Designing a minibinder against a Lawsonibacter Hpt domain

The target is an Hpt domain-containing protein from Lawsonibacter, or possibly one domain of it: MEQNRWDALQNAGIDLPDALRRMAGNTELLEKFLMRFPEDDNFGILGRALDGADWDTALIAVHTLKGISGNLGMGRLCQCCCRMVEQLRAGDTAGARASYNELAGVYRALCGALKGGV

The starting design is a 72-residue minibinder: GGEVQAKLVRAVELAMKIMFNYLSPAYKYAQEAKDKLVELRESGASDEEKIEILDEIIEKLEEIIEELEAEQ

Backbone model:
């Protein structure tokens, strides 16, 4: 990974040293999954599931996104996902829908940073 | 050495592939495997012990991926 791209992604809030550790120190593997992240459909599925009151699907999608974001050093997104997991498990479906706006904003900013660094 | 690192990279790659497969109950196993892989890399275990554990993890992750692909 080029230094200017590394710096840009860290400035966007990605903890690259932690993500690299989780990728067994393999920079190519880290780059592979960072590039895959904007093309993953869990975010789209989450939004549709919340809209359709499919709480079981919403929980699976957001819990998966929590795991992905945690492994890729995306701490703020991971925190947003963790809150929504807790809300859905507690049956706070109105809270989960209200939390979606912040989660979506954080997600889209990360995708923009990942695509814009090419 | 190098064999341990190659198997570790492969196991991480397989676990991440499962996690990106959004509608699989197996994502929990993949996350647990990722945690175990971090612990294994940082452990003082011998290369032979690490390879044995990695082979078990890789085999299980490959079985999960085969089942997911068959369900599609």
């Amino acid at each position: 990974m080029e230094q200017n791209r590394w710096d840009a992604l860290q400035n966007a809030g990605i903890d690259l040293p932690d993500a690299l550790r989780r990728m067994a120190g393999n920079t190519e593997l880290l780059e592979k999954f960072l590039m895959r992240f904007p093309e993953d459909d869990n975010f789209g599925i989450l939004g549709r599931a919340l809209d359709g009151a499919d709480w079981d699907t919403a929980l699976i999608a957001v819990h998966t996104l929590k795991g992905i974001s945690g492994n890729l050093g995306m701490g703020r997104l991971c925190q947003c996902c963790c809150r929504m997991v807790e809300q859905l498990r507690a049956g706070d479906t109105a809270g989960a829908r209200a939390s979606y706006n912040e989660l979506a904003g954080v997600y889209r900013a990360l995708c923009g940073a990942l695509k814009g660094g090419v | 050495g190098g064999e341990v690192q190659a198997k570790l990279v492969r196991a991480v790659e397989l676990a991440m592939k499962i996690m990106f497969n959004y509608l699989s109950p197996a994502y929990k196993y993949a996350q647990e495997a990722k945690d175990k892989l971090v612990e294994l890399r940082e452990s003082g275990a011998s290369d032979e012990e690490k390879i044995e554990i990695l082979d078990e993890i890789i085999e299980k992750l490959e079985e999960i991926i085969e089942e997911l692909e068959a369900e599609q």

The site is mostly helical. It includes a nonpolar patch formed by the target's M23, L29, F33, F37 and I68, with charged residues such as R21, R22, K32 and R36 around it. Binder helix 1 lays V12, M16, M19 and F20 across this patch. The loop that follows sits near the target's I45 and I60, and binder helix 2 runs past the target's H63, N71, R22 and A24.

All the structures and binding outcomes here are computational predictions, not experimental measurements. Each design makes one change to the template, meaning the best design so far, and is compared with it.

1. What happens when R41 becomes isoleucine? In the starting design, this arginine on binder helix 2 rests against A24, in a loop of the target. Result: R41I is favored by the calculation and becomes the template. Isoleucine touches the same alanine, so the list of partners does not explain the gain. A plausible reason is that a compact hydrocarbon suits alanine's methyl group better than a long, flexible, charged side chain does.

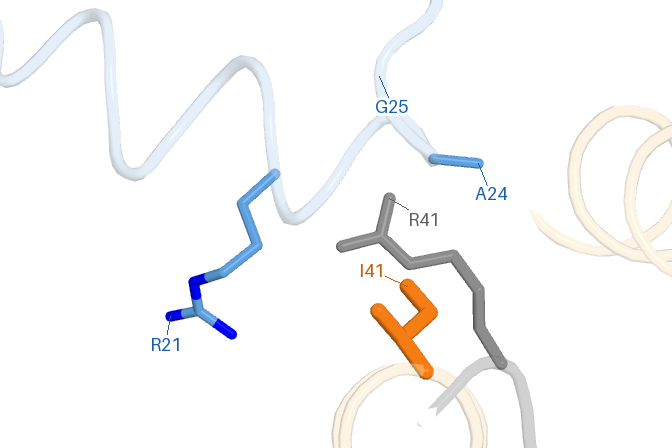
R41I beside the target's R21, A24 and G25, with the old side chain in gray, the new one in orange and target residues in blue. Each close-up shows one of several predicted models, with close polar atoms joined by dashes; the discussion ignores those that don't recur across predictions.

2. What does reversing the charge at position 13 do? E13, on binder helix 1, lies against the target's L29 and F33 and forms a salt bridge with its K32. Result: E13K is expected to make no real difference, and the template stands. Lysine keeps the L29 contact but loses F33 and the salt bridge. That ion pair may be worth little because water competes for both charges.

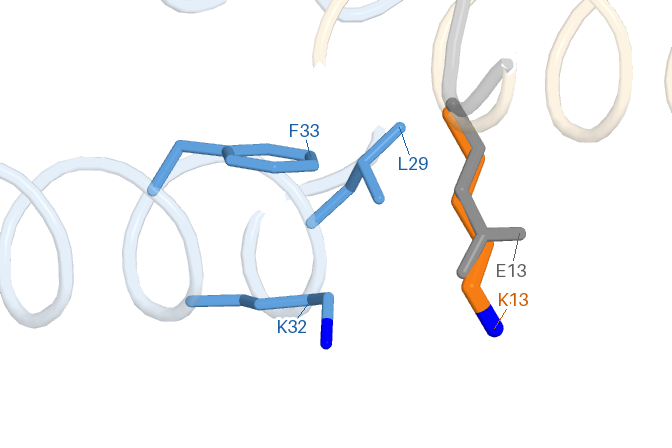
E13K with the target's L29, K32 and F33.

3. How does tyrosine fare at position 31? Q31, on binder helix 2, only grazes the target's G67 and N71 in this template. Result: the calculation is indifferent to Q31Y, so glutamine stays. The ring settles against the target's H63 and G67, and the binder's K17 picks up a contact with the target's F33. Why the added contact brings no predicted benefit is unclear.

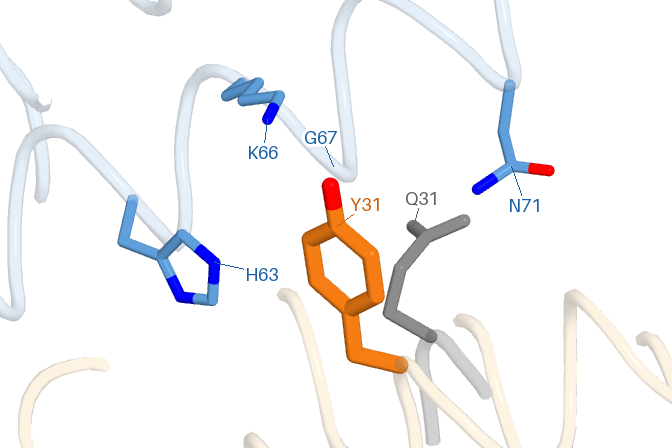
Q31Y with the target's H63, K66, G67 and N71.

4. What if methionine replaces K34? This lysine on binder helix 2 hydrogen bonds to the backbone of the target's R22 and to N71, which it also leans against. Result: K34M is strongly favored by the calculation and is carried forward. Methionine gives up the hydrogen bonds and nestles against R22 and N71. Elsewhere, the binder's M19 gains a backbone hydrogen bond with the target's N42 and a contact with T64, while the binder's F20 gains a backbone hydrogen bond with the target's R36. The likely reading is that a neutral chain of similar length avoids burying a positive charge beside an arginine and lets the whole binder seat better.

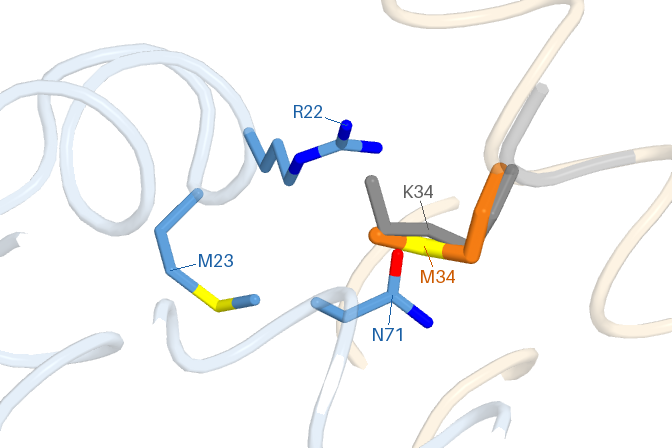
K34M with the target's R22, M23 and N71.

5. How does phenylalanine compare with leucine at position 23? L23, in the binder's loop, touches the target's I45, I60 and A61. Result: L23F is expected to help, and it joins R41I and K34M in the template. Phenylalanine keeps those partners and also reaches the target's T57. The larger ring probably fills this mostly nonpolar pocket more completely while bringing no polar group into it.

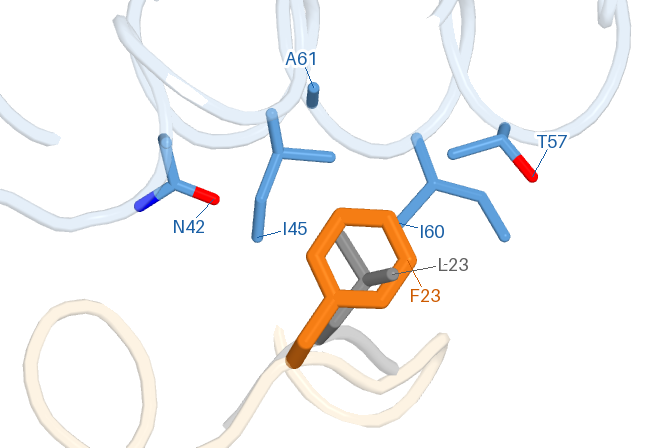
L23F with the target's N42, I45, T57, I60 and A61.

6. What comes of shortening N21 to serine? This asparagine, at the end of binder helix 1, hydrogen bonds to the target's R36. Result: predicted binding is about the same with N21S, which is not kept. Serine only brushes the arginine. The lost bond seems to contribute little, perhaps because water can satisfy R36 just as well.

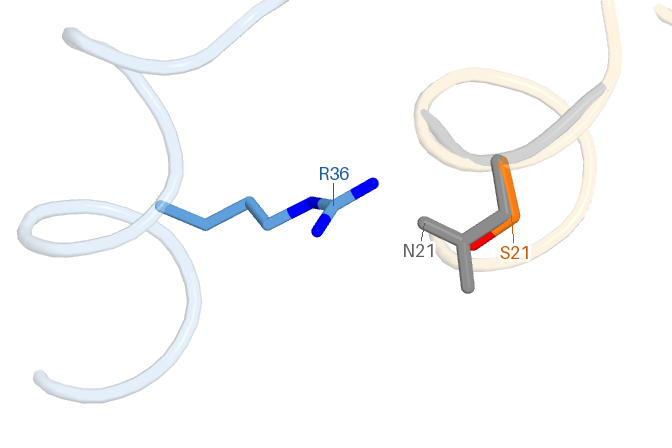
N21S with the target's R36.

7. What is the effect of isoleucine at position 24? S24, in the binder's loop, makes only faint contact with the target's I60. Result: S24I is expected to hurt badly, and serine remains. Isoleucine does press against I60, the binder's Y22 meets the target's I45, and the binder's Y27 hydrogen bonds to the backbone of the target's H63 and G67. However, the M19 and F20 contacts that arrived with K34M all disappear. This suggests that the bulkier residue reshapes the loop or nudges the binder out of its better seating.

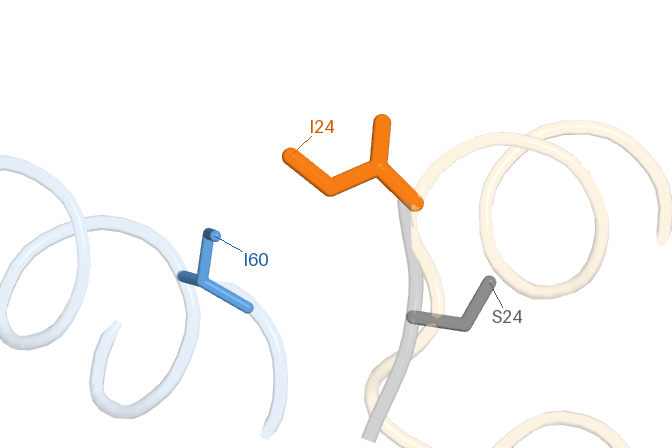
S24I with the target's I60.

8. What happens with methionine at position 42? E42, on binder helix 2, forms a salt bridge with the target's R21. Result: E42M is neither favored nor disfavored by the calculation, so the template is unchanged. Methionine finds no lasting partner on the target, while the binder's F20 adds a contact with the target's L72. The salt bridge appears dispensable, as might be expected at the edge of a site.

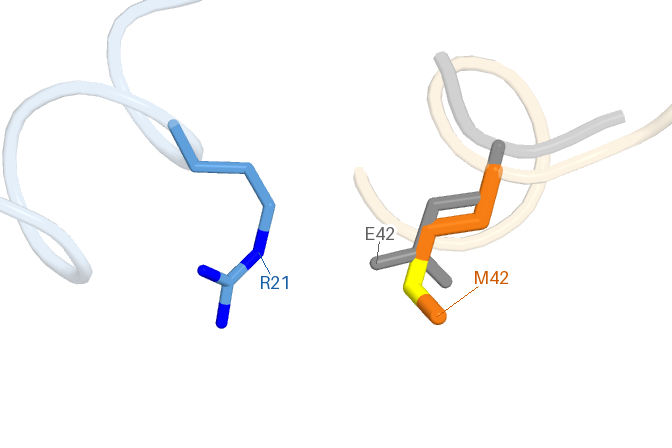
E42M with the target's R21.

9. Does the length of the acid at position 13 matter? In the current template, the binder's E13 touches the target's L29 and pairs with its K32. Result: the calculation puts E13D level with the template, and glutamate stays. Aspartate preserves both interactions. The binder's K17 now touches the target's F33 and sits near the like charge of K32, and the binder's F20 reaches the target's L72. Position 13 seems to have enough freedom to absorb the shorter side chain.

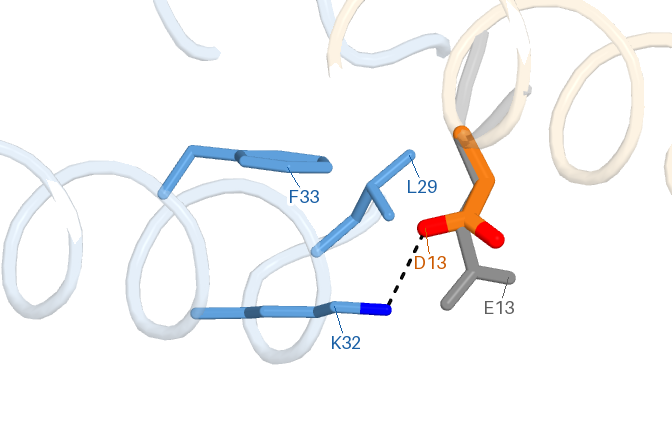
E13D with the target's L29, K32 and F33.

10. What does adding a hydroxyl to F23 do? This ring in the binder's loop sits among the target's I45, T57, I60 and A61. Result: F23Y is disfavored by the calculation, and phenylalanine is retained. Tyrosine keeps the same neighbors and even adds a hydrogen bond to the backbone of T57. That bond probably fails to repay the cost of stripping water from the hydroxyl and fitting it into a largely nonpolar pocket.

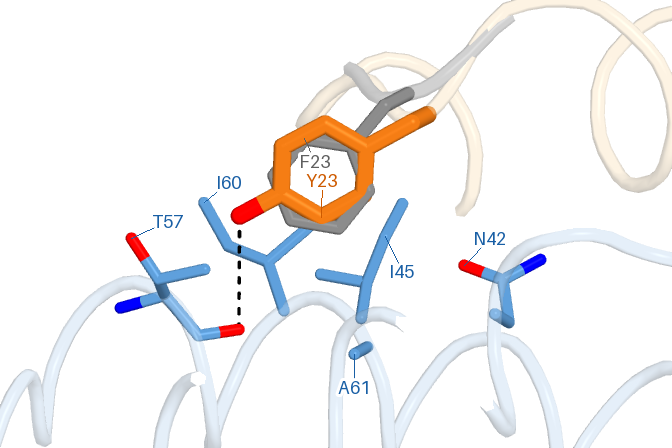
F23Y with the target's N42, I45, T57, I60 and A61.

11. How does E13K behave now that the template includes K34M and L23F? The binder's E13 still rests on the target's L29 and forms its salt bridge with K32. Result: once again the change is expected neither to help nor to hurt, and it is set aside. Lysine holds on to L29 alone. With glutamate, aspartate and lysine all comparable, charge appears to count for little here.

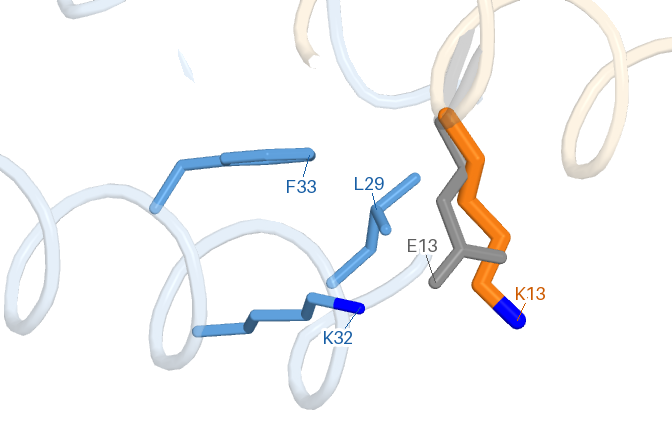
E13K with the target's L29, K32 and F33.

12. What about aspartate at position 42? The binder's E42 is paired with the target's R21. Result: E42D leaves the prediction essentially where it was and is not adopted. The shorter acid still makes the salt bridge, and the binder's I41 gains a contact with the same arginine. Since methionine fared similarly without any bridge, the exact geometry of this pair is probably unimportant.

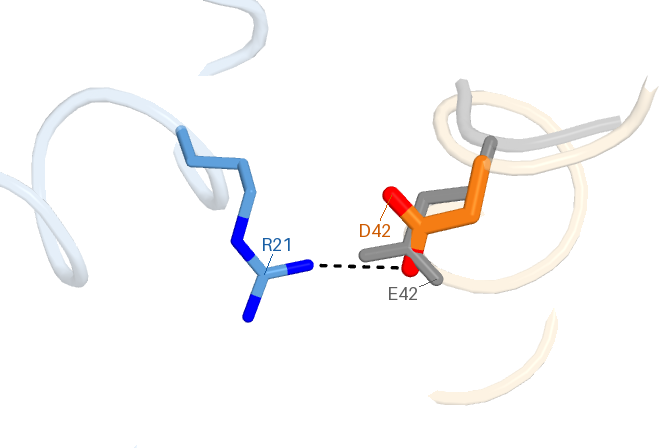
E42D with the target's R21.

13. What follows from putting proline at position 38? V38, within binder helix 2, lies against the target's R22. Result: the calculation shows no clear preference between V38P and the template, which keeps valine. Proline makes no consistent contact with the target. The binder's I41 loses its hold on the target's A24, which the binder's L8 now touches. The contacts do not explain this tolerance, and because proline usually strains a helix, it is a poor guide for other designs.

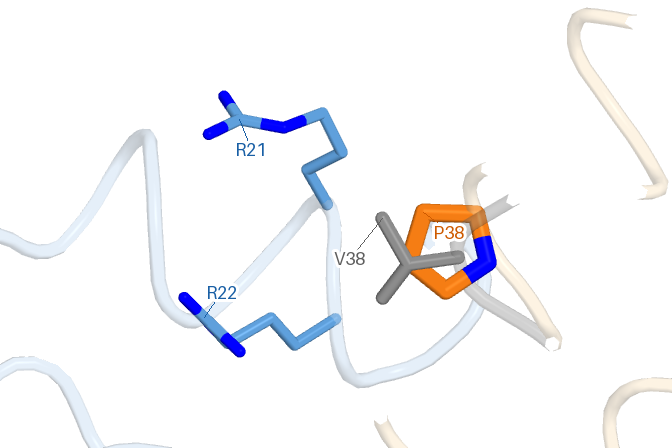
V38P with the target's R21 and R22.

14. What if position 42 carries a positive charge? The binder's E42 offers a negative one to the target's R21. Result: no appreciable effect is predicted for E42R, so glutamate remains. The new arginine has no stable target contact. The binder's V38 and I41 let go of the target's R22 and A24, while its M34 touches R22 and its F20 touches L72. A side chain here can presumably turn toward water, which would explain why acidic, neutral and basic residues perform alike.

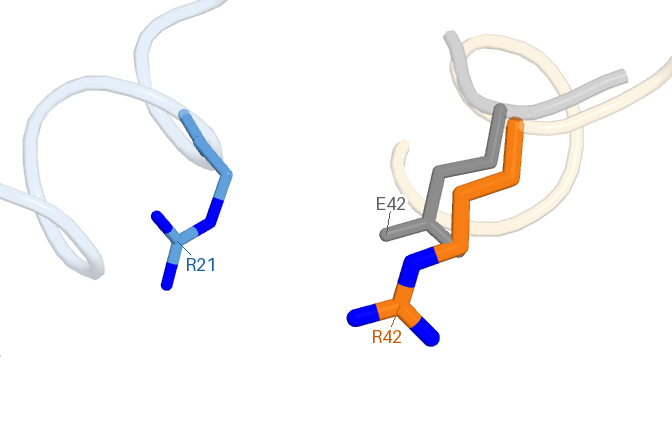
E42R with the target's R21.

15. How does leucine compare with methionine at position 19? M19, on binder helix 1, lies across the target's T64, G67 and I68 and has a backbone hydrogen bond with its N42. Result: M19L comes out about even in the calculation and is not carried forward. Leucine keeps T64 and I68 but loses G67 and the hydrogen bond. Meanwhile, the binder's Q31 meets the target's G67, and its F20 meets L72. Either nonpolar side chain seems able to cover this surface adequately.

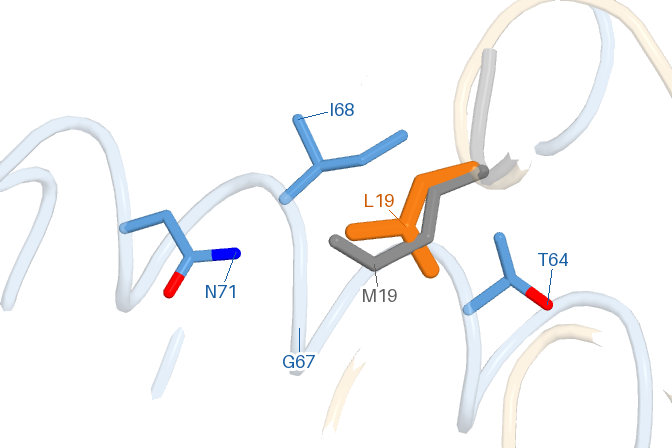
M19L with the target's T64, G67, I68 and N71.

16. What does tryptophan do at position 24? The template's S24 sits in the binder's loop, just skimming the target's I60. Result: the calculation strongly disfavors S24W, and the template keeps serine. Tryptophan rests on I60, with the same gains at the binder's Y22 and Y27 and the same losses at M19 and F20 that isoleucine produced. Such different shapes causing the same rearrangement suggests that the position needs a small residue. Serine's hydroxyl might also support the turn into helix 2, but these changes cannot separate size from polarity.

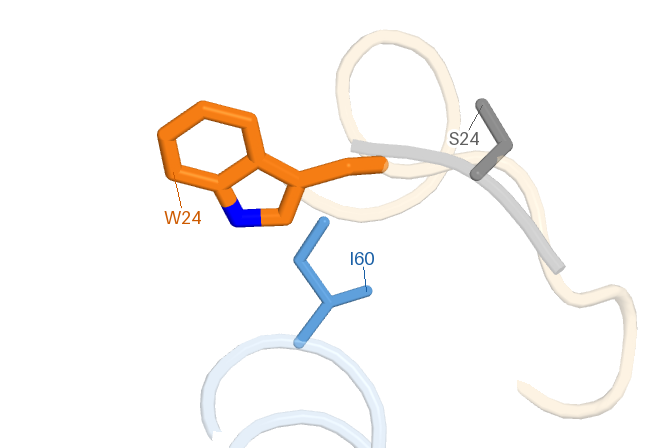
S24W with the target's I60.

The best design overall carries R41I, K34M and L23F. The calculation favors it strongly over the starting design and models its interface with confidence.

Its sequence is: GGEVQAKLVRAVELAMKIMFNYFSPAYKYAQEAMDKLVELIESGASDEEKIEILDEIIEKLEEIIEELEAEQ

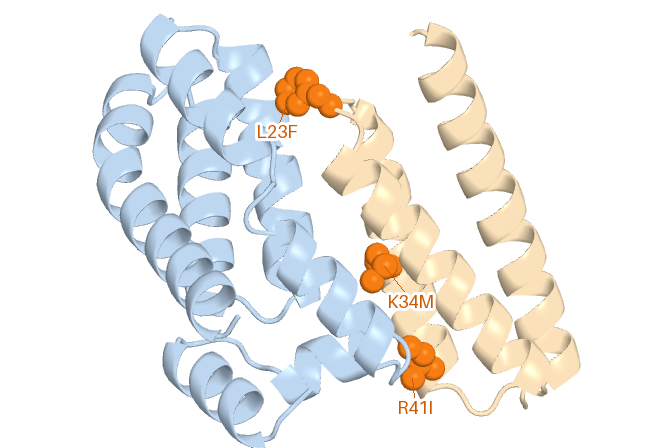
The whole final complex, with the target in pale blue, the binder in pale orange and the side chains that differ from the start as orange spheres.

So what does this target want? The predictions favor a broad nonpolar face, with the binder's V12, M16, M19 and F20 covering the patch around the target's M23, L29, F33 and I68, and its Y27 lying against H63. Of these, only position 19 is varied here, and leucine serves about as well as methionine. The largest predicted gain comes from neutral, flexible methionine at binder position 34, against the target's R22 and N71. The calculation also prefers phenylalanine at 23, in the pocket lined by the target's I45, T57, I60 and A61, and isoleucine at 41, beside the target's A24.

The salt bridges at binder positions 13 and 42 and the hydrogen bond at 21 appear optional, and a ring at 31 adds no predicted advantage. What the predictions advise against is the original positive residues at 34 and 41, a hydroxyl on the ring at 23 and, above all, a bulky nonpolar side chain in place of the small serine at 24.